Reading a nanobody interface, substitution by substitution

The target is a DUF2508 family protein from Ligilactobacillus saerimneri: MTKAGEGTKKEPTAIGSNIKHLQEKYSTKIEDWELIAKAHKLAIDTFDEPRDEFEMKNNAVIVSRYKLALDKIVYYKRLLAEVTDE

The starting binder is a nanobody (VHH): QVQLQESGGGLVQAGGSLRLSCAASGSTSSILYMDWDRQAPGKQRELVATISRGGRTLYADSVKGRFTISRDNAKNTVYLQMNSLKPEDTAVYYCNALRKLSDGRARYYWGQGTQVTVSS

Backbone model:
């Protein structure tokens, strides 16, 4: 059997380089969203009682942004796991 | 203790460009992040782009490749360059700053917003 499978003779050039590029991209995204989440968590942990409608809306935006950052972290961790293939 | 003044909004045709500016004054040395949000009529406010004190940037997927956030530290000013504008980019755009206070608290400051209208 000369070449039955394709697993051992794969060229790791374009495909391997693309995977590494994606891994670096997703890791960077995770770090960025983790920094955003940390900053917003700090604000949430120190909320004062809102004094008016503006502060109430402001606090709600901060909470929404924290949730967004957490969702993005989960999303990019899933993408990173997929391209790392474990 | 932080004042934010947006400018640069207006009416533009689809495919066009606008550059928003946000000048910060007051206690600016303790700002951790500055960012741009937007809110379209009947929609939730959404994050558009953010820039950290060290210059690290982050974009919403809907604007990636079309919008660029940048900062001029000497002027305490953050910019949003908006290219390839679409009608769905129509919104009030808000500049924001997240500041860390000396007592460990963090506080957001918002500008009053600038209207961007993209016509087809």
């Amino acid at each position: 059997m000369t070449k039955a499978g394709e697993g051992t003779k794969k060229e790791p050039t374009a495909i391997g380089s693309n995977i590494k590029h994606l891994q670096e991209k997703y890791s960077t995204k995770i770090e960025d969203w983790e920094l955003i989440a940390k900053a917003h968590k700090l604000a949430i942990d120190t909320f004062d009682e809102p004094r008016d409608e503006f502060e109430m809306k402001n606090n709600a935006v901060i909470v929404s942004r924290y949730k967004l950052a957490l969702d993005k972290i989960v999303y990019y961790k899933r993408l990173l796991a997929e391209v790392t293939d474990e | 203790q932080v004042q934010l003044q947006e400018s640069g909004g207006g009416l533009v045709q689809a495919g066009g460009s606008l550059r928003l500016s946000c000048a910060a004054s007051g206690s600016t040395s303790s700002i951790l992040y500055m960012d741009w949000d937007r809110q379209a009529p009947g929609k939730q406010r959404e994050l558009v782009a953010t820039i950290s004190r060290g210059g690290r940037t982050l974009y919403a997927d809907s604007v990636k490749g079309r919008f660029t956030i940048s900062r001029d530290n000497a002027k305490n000013t953050v910019y949003l360059q908006m290219n390839s504008l679409k009608p769905e980019d129509t919104a009030v755009y808000y500049c924001n700053a997240l500041r860390k206070l000396s007592d460990g608290r963090a506080r957001y400051y918002w500008g009053q917003g600038t209207q961007v209208t993209v016509s087809s």

The site is a largely helical surface, comprising target residues from T28 to T46, the loop residue D48, and further helical residues from F54 to R65. Numbering runs sequentially along each chain, with no antibody scheme applied. Every structure and binding outcome here is computed, not measured. Substitutions are always in the nanobody, whose binding loops are CDR1, CDR2 and CDR3. The starting design is the current lead at the outset, although the model cannot place it reliably on the target.

The first trial, K100->T in CDR3, leaves predicted affinity about the same. A long, positive side chain gives way to a short polar one, but neither version docks convincingly, so there are no contacts to compare.

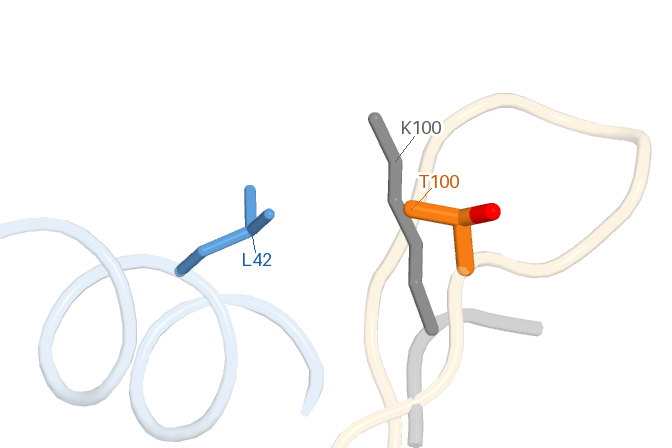
K100->T near target L42, with the old side chain gray, the new one orange and target residues blue. These views use one predicted model apiece and draw its polar contacts as dashes; the description keeps to bonds found in a majority of the models.

D35->Q + R56->Y + A106->L, spread across the three loops, is predicted to weaken binding. It removes charges from CDR1 and CDR2 and adds bulk to CDR3. With no dependable complex on either side, the loss cannot be traced to a contact.

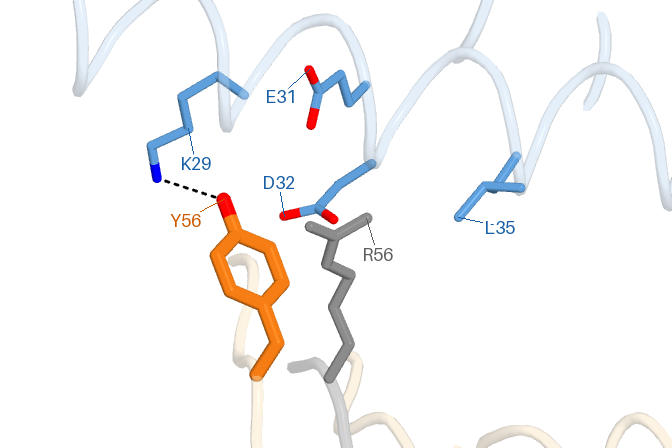
R56->Y with target K29, E31, D32 and L35.

Y33->P + L98->E scores below the current lead. Proline restricts the CDR1 backbone, and glutamate puts a charge where CDR3 had a hydrophobic residue. Either could be costly, but the binder's placement remains too uncertain to say.

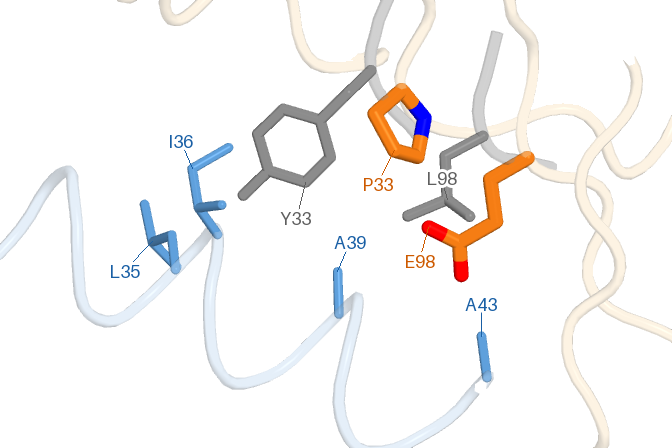
Y33->P + L98->E with target L35, I36, A39 and A43.

With D35->W + L58->R + R105->T, predicted affinity is lower. A large ring replaces an acid in CDR1, CDR2 gains a positive charge and CDR3 loses one. Again there is no trustworthy interface to explain the result.

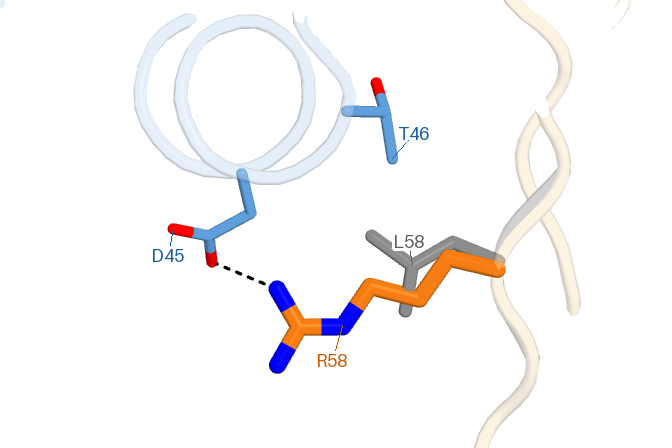
L58->R with target D45 and T46, the old binder laid onto the new pose.

Y33->W + R105->N makes no appreciable difference to predicted binding. A larger aromatic in CDR1 and a neutral amide in CDR3 leave the docking unresolved.

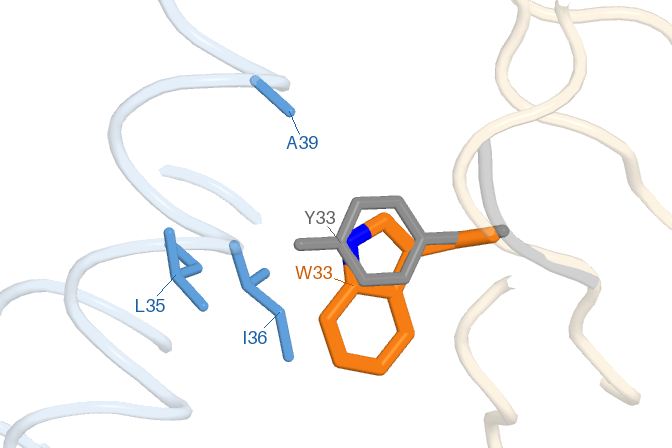
Y33->W with target L35, I36 and A39.

T57->H, in CDR2, scores level with the current lead. Exchanging a small hydroxyl side chain for a ring yields no defined complex.

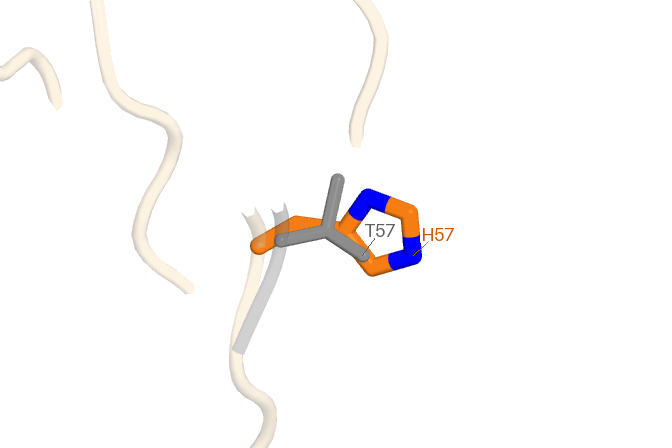
T57->H, with no target residue close enough to be drawn.

R56->L + T57->N + R105->G leaves the binder about as likely to bind, by the model. Both arginines disappear without evident cost, but a tie between designs that cannot be placed says little about what those residues could do in an interface.

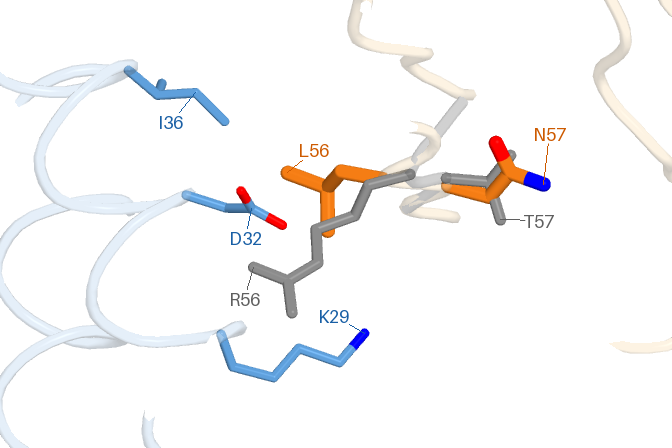
R56->L + T57->N with target K29, D32 and I36, the old binder laid onto the new pose.

For Y33->F + R105->K + R107->A, predicted affinity is essentially unchanged. Removing a CDR1 hydroxyl and trimming the positive charge of CDR3 does not settle the pose. The starting design remains the current lead.

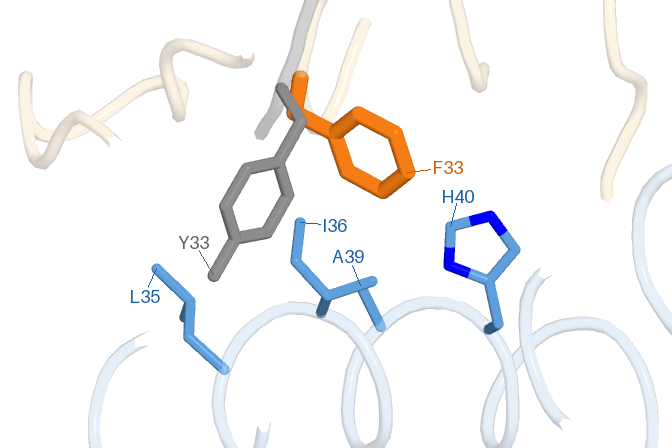
Y33->F with target L35, I36, A39 and H40.

T50->N + Y108->H is predicted to strengthen binding, and it becomes the current lead. A credible complex now appears, with binder N50 in CDR2 against target I36 and binder H108 in CDR3 against target I62. Both are moderately sized polar residues lying on hydrophobic side chains, so shape may matter more than polarity here, though their contributions cannot be separated. Elsewhere, binder Y33 and L98 meet target A39, while binder D35 and R56 form salt bridges, pairings of opposite charges, with the target.

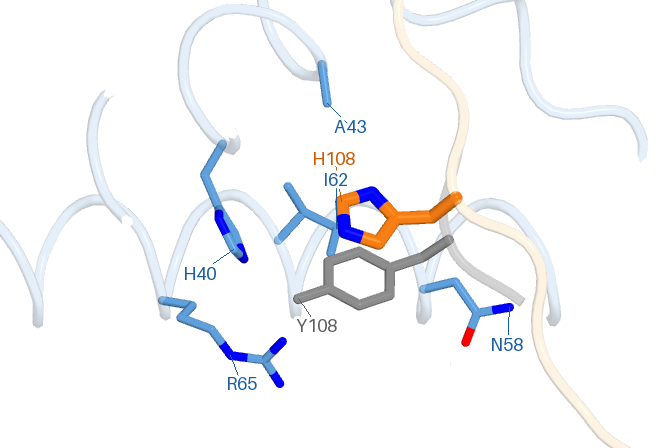
Y108->H with target H40, A43, N58, I62 and R65.

Y33->R + R56->K scores far below the current lead, and the defined pose is lost. Binder Y33 had rested on target A39, a nonpolar spot that seems a poor home for arginine. Binder R56 had formed salt bridges with target E31 and D32 and a hydrogen bond to the backbone of target T28. Lysine keeps the charge but lacks arginine's broad, flat array of hydrogen-bond donors. Either substitution could be responsible.

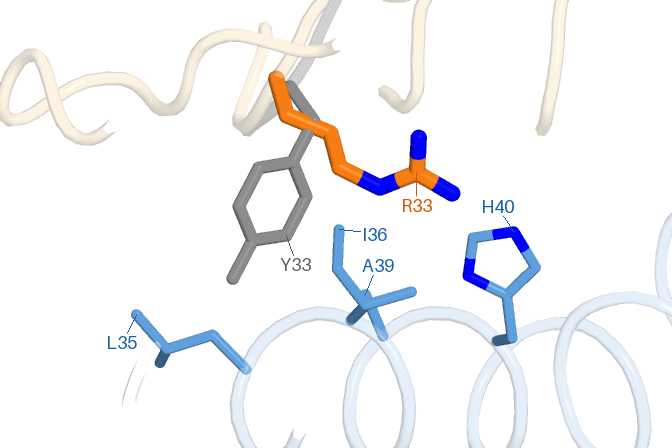
Y33->R with target L35, I36, A39 and H40, the variant laid onto the earlier design's pose.

R56->K + R105->Y is predicted to destabilize the complex greatly. Besides altering the binder R56 network, it removes binder R105, which lay against target T46 and paired with target D48. Tyrosine cannot supply that charge, and the model no longer places the binder with confidence.

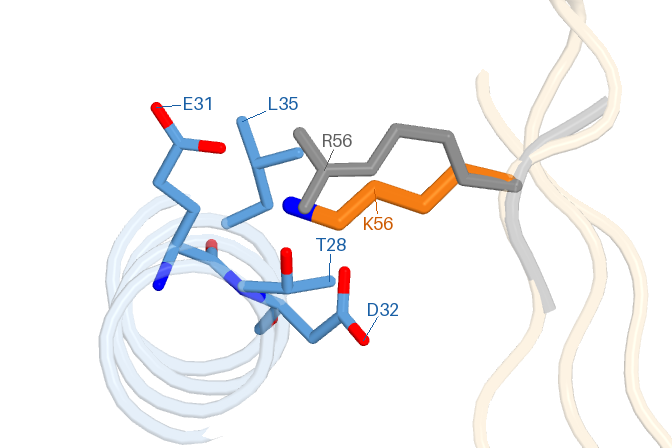
R56->K with target T28, E31, D32 and L35, the variant laid onto the earlier design's pose.

D35->Q + R56->K + L98->M gives lower predicted affinity, again without a reliable pose. Glutamine cannot keep the salt bridge from binder D35 to target R65, and a flexible methionine replaces the binder leucine beside target A39. R56->K is common to these three setbacks, which suggests that arginine matters in this pose, but it is never tested alone.

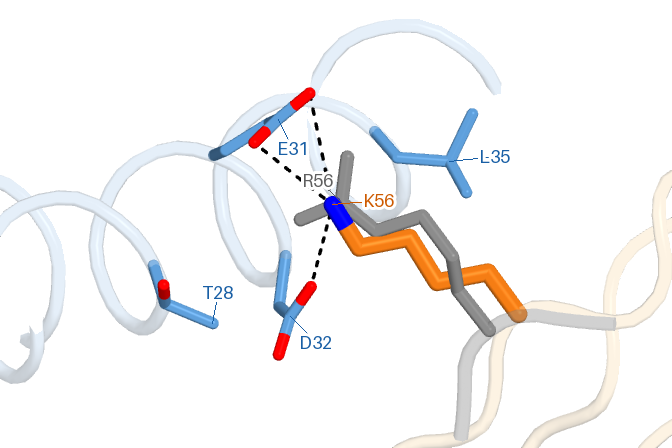
R56->K with target T28, E31, D32 and L35.

Y33->L on its own makes the design less likely to bind, by the model. The tyrosine had touched target A39, and with leucine the docking becomes uncertain. Hydrophobic character alone is evidently insufficient in this setting, perhaps because the smaller side chain leaves space unfilled.

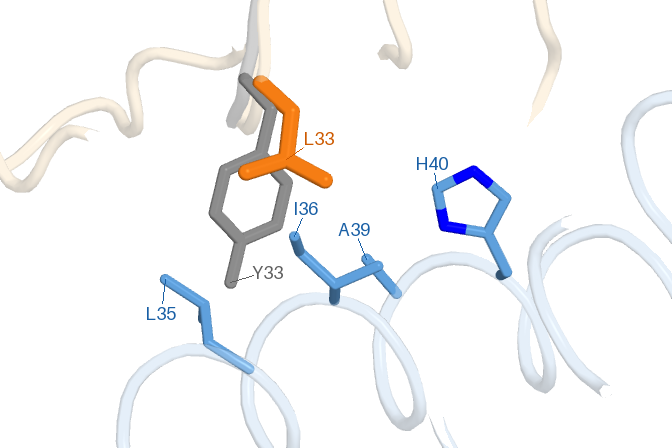
Y33->L with target L35, I36, A39 and H40.

Y33->F + G104->W scores about the same as the current lead, which stays. Binder F33 reaches target L35 and I36 as well as A39, and binder L98 picks up target H40. In CDR3, binder G104 had only grazed target L42, and the tryptophan merely brushes target L42 and T46. A longer contact list does not necessarily mean higher predicted affinity.

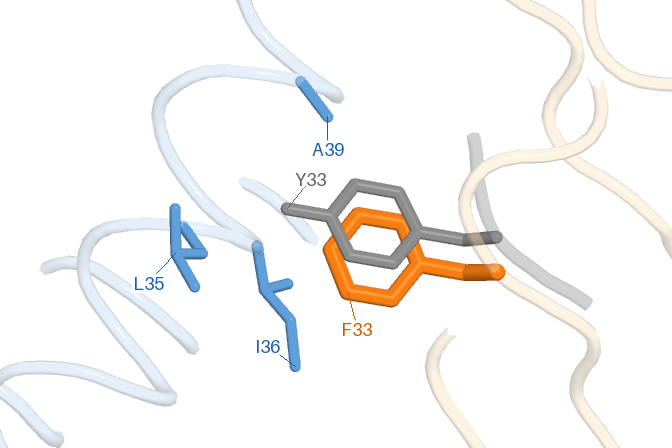
Y33->F with target L35, I36 and A39.

D35->G + L58->M is predicted to weaken binding sharply, and no stable placement remains. Glycine deletes the salt bridge to target R65, while methionine replaces the CDR2 leucine that lay against target D32 and W33. The lost charge is a plausible cause, consistent with the trial containing D35->Q, but neither trial isolates it.

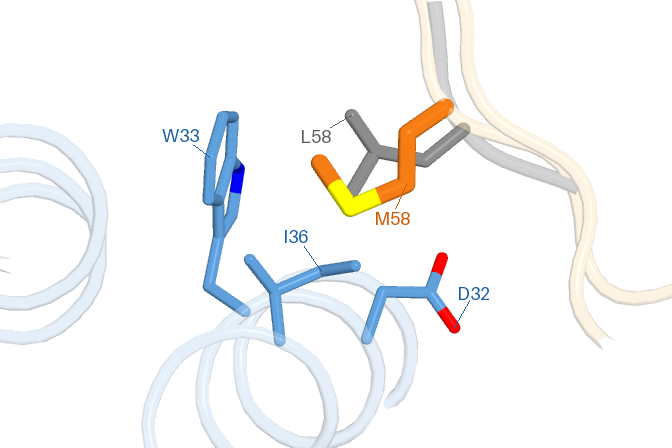
L58->M with target D32, W33 and I36.

Y33->L + S52->L + L98->I scores far above the current lead and takes its place. Binder L33 now contacts target I36, A39 and H40. In CDR2, binder S52 had no consistent partner, whereas L52 lies against target D32 and I36. Binder I98 keeps target A39 and adds H40. Binder L32, R56 and H108 also gain packing, with target A39, D32 and N58 respectively.

The likely explanation is that these branched hydrophobic side chains jointly cover the helix more snugly. Y33->L was unfavorable alone, so its value appears to depend on its neighbors, and no single substitution can take the credit.

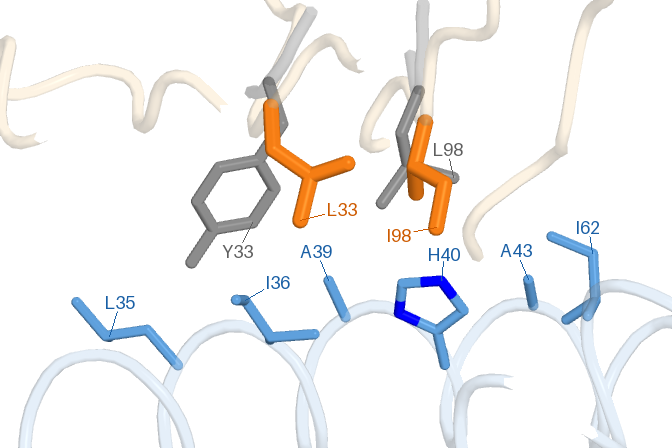
Y33->L + L98->I with target L35, I36, A39, H40, A43 and I62.

D35->E + N50->L + L52->D lowers predicted affinity. Binder E35 retains the salt bridge to target R65 and adds a hydrogen bond to target H40, and binder L50 still meets target I36. However, binder D52 touches target L35 instead of D32 and I36. Binder L32 loses target A39 and binder L33 loses target I36 and H40, although binder W110 gains target I62. An acid near target D32 may be repelled and loosen the surrounding packing, but the other substitutions could contribute.

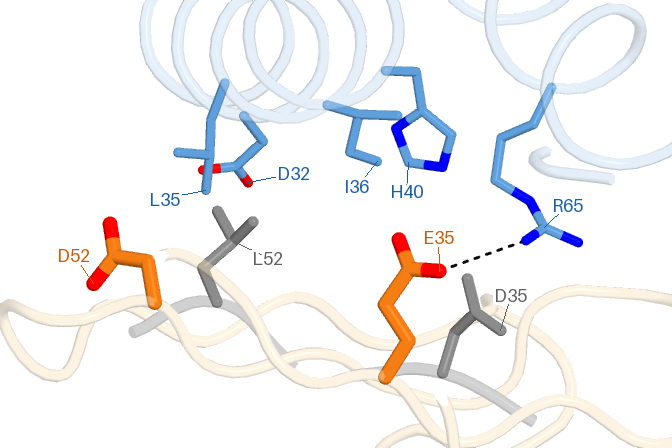
L52->D + D35->E with target D32, L35, I36, H40 and R65.

G104->T is predicted to stabilize the complex, and it is carried forward into the current lead. Where binder G104 skimmed target L42, threonine lightly touches target L42, D45 and T46, while binder A106 loses its contact with target A43. Such faint contacts hardly explain the gain. Threonine may restrain the CDR3 backbone, or suit this edge better than tryptophan, which brought no gain alongside Y33->F.

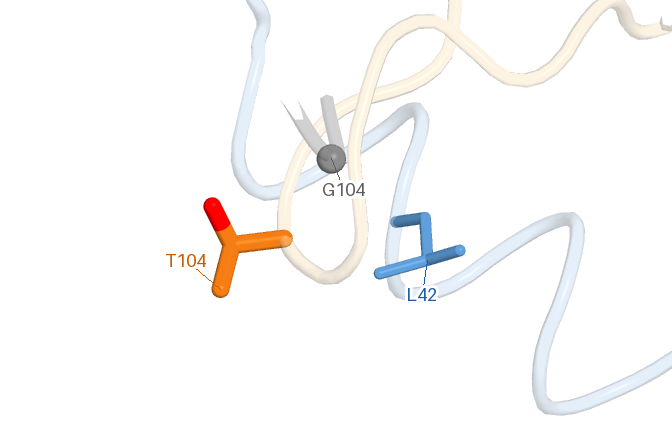
G104->T with target L42, the old binder laid onto the new pose.

D103->N leaves predicted affinity about where it was, so the current lead stands. Both acid and amide make only glancing contact with target L42, suggesting that the charge at this CDR3 position matters little.

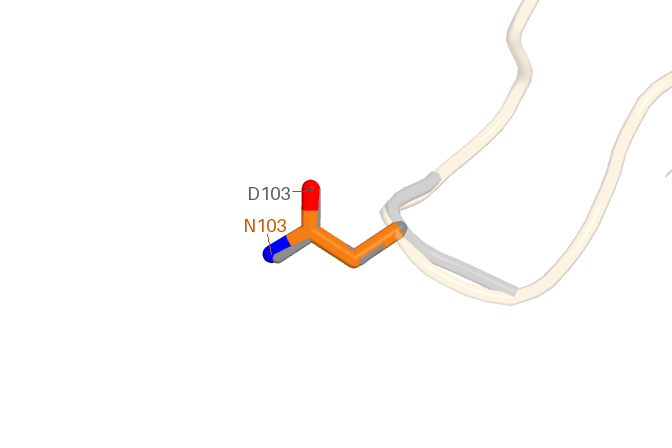
D103->N, with no target residue close enough to be drawn.

The best design overall carries Y33->L + T50->N + S52->L + L98->I + G104->T + Y108->H. It scores far above the start and has a confidently modeled interface.

Its sequence is: QVQLQESGGGLVQAGGSLRLSCAASGSTSSILLMDWDRQAPGKQRELVANILRGGRTLYADSVKGRFTISRDNAKNTVYLQMNSLKPEDTAVYYCNAIRKLSDTRARHYWGQGTQVTVSS

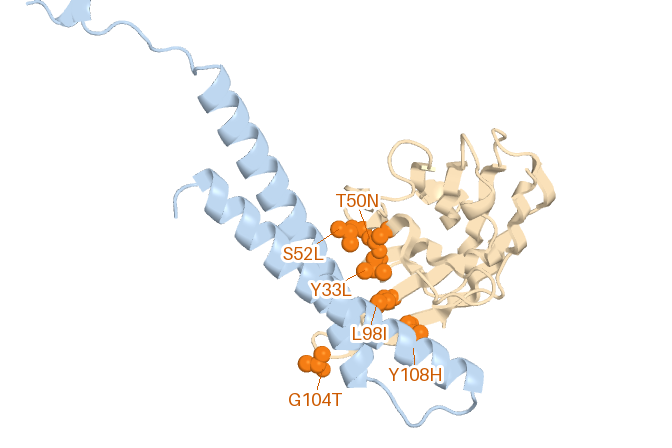
The final complex, with the target pale blue, the binder pale orange and side chains that differ from the start as orange spheres.

The predictions favor a binder that covers target L35, I36, A39 and H40 with closely fitting, mostly hydrophobic side chains. Binder L32, L33, L52 and I98 do this together, assisted by N50, with L58 against target W33 and I36. In the final model, binder L52 touches target D32 and L35. On the other helical stretch, binder H108 meets target I62, and framework residues R45, L47 and W110 meet target V61, R65 and the F54/N58 pair respectively.

Around that packing, the model favors complementary charges: arginine at binder position 56 for target E31 and D32, and acids at binder positions 35 and 37 for target R65. Target D48 pairs with binder R107 in the final model, while binder R105, A106 and R107 gather around target T46. Threonine is preferred to glycine at binder position 104. Binder K64 sits near target K29, a possible repulsion that remains untested.

The predictions argue against charge at binder positions 33 and 52, removing the acid at 35, and substituting lysine at 56, though each warning comes from combined substitutions. Above all, they favor fitting neighboring side chains as a group, since the same leucine can lower predicted affinity alone and belong to a much higher-scoring design in company.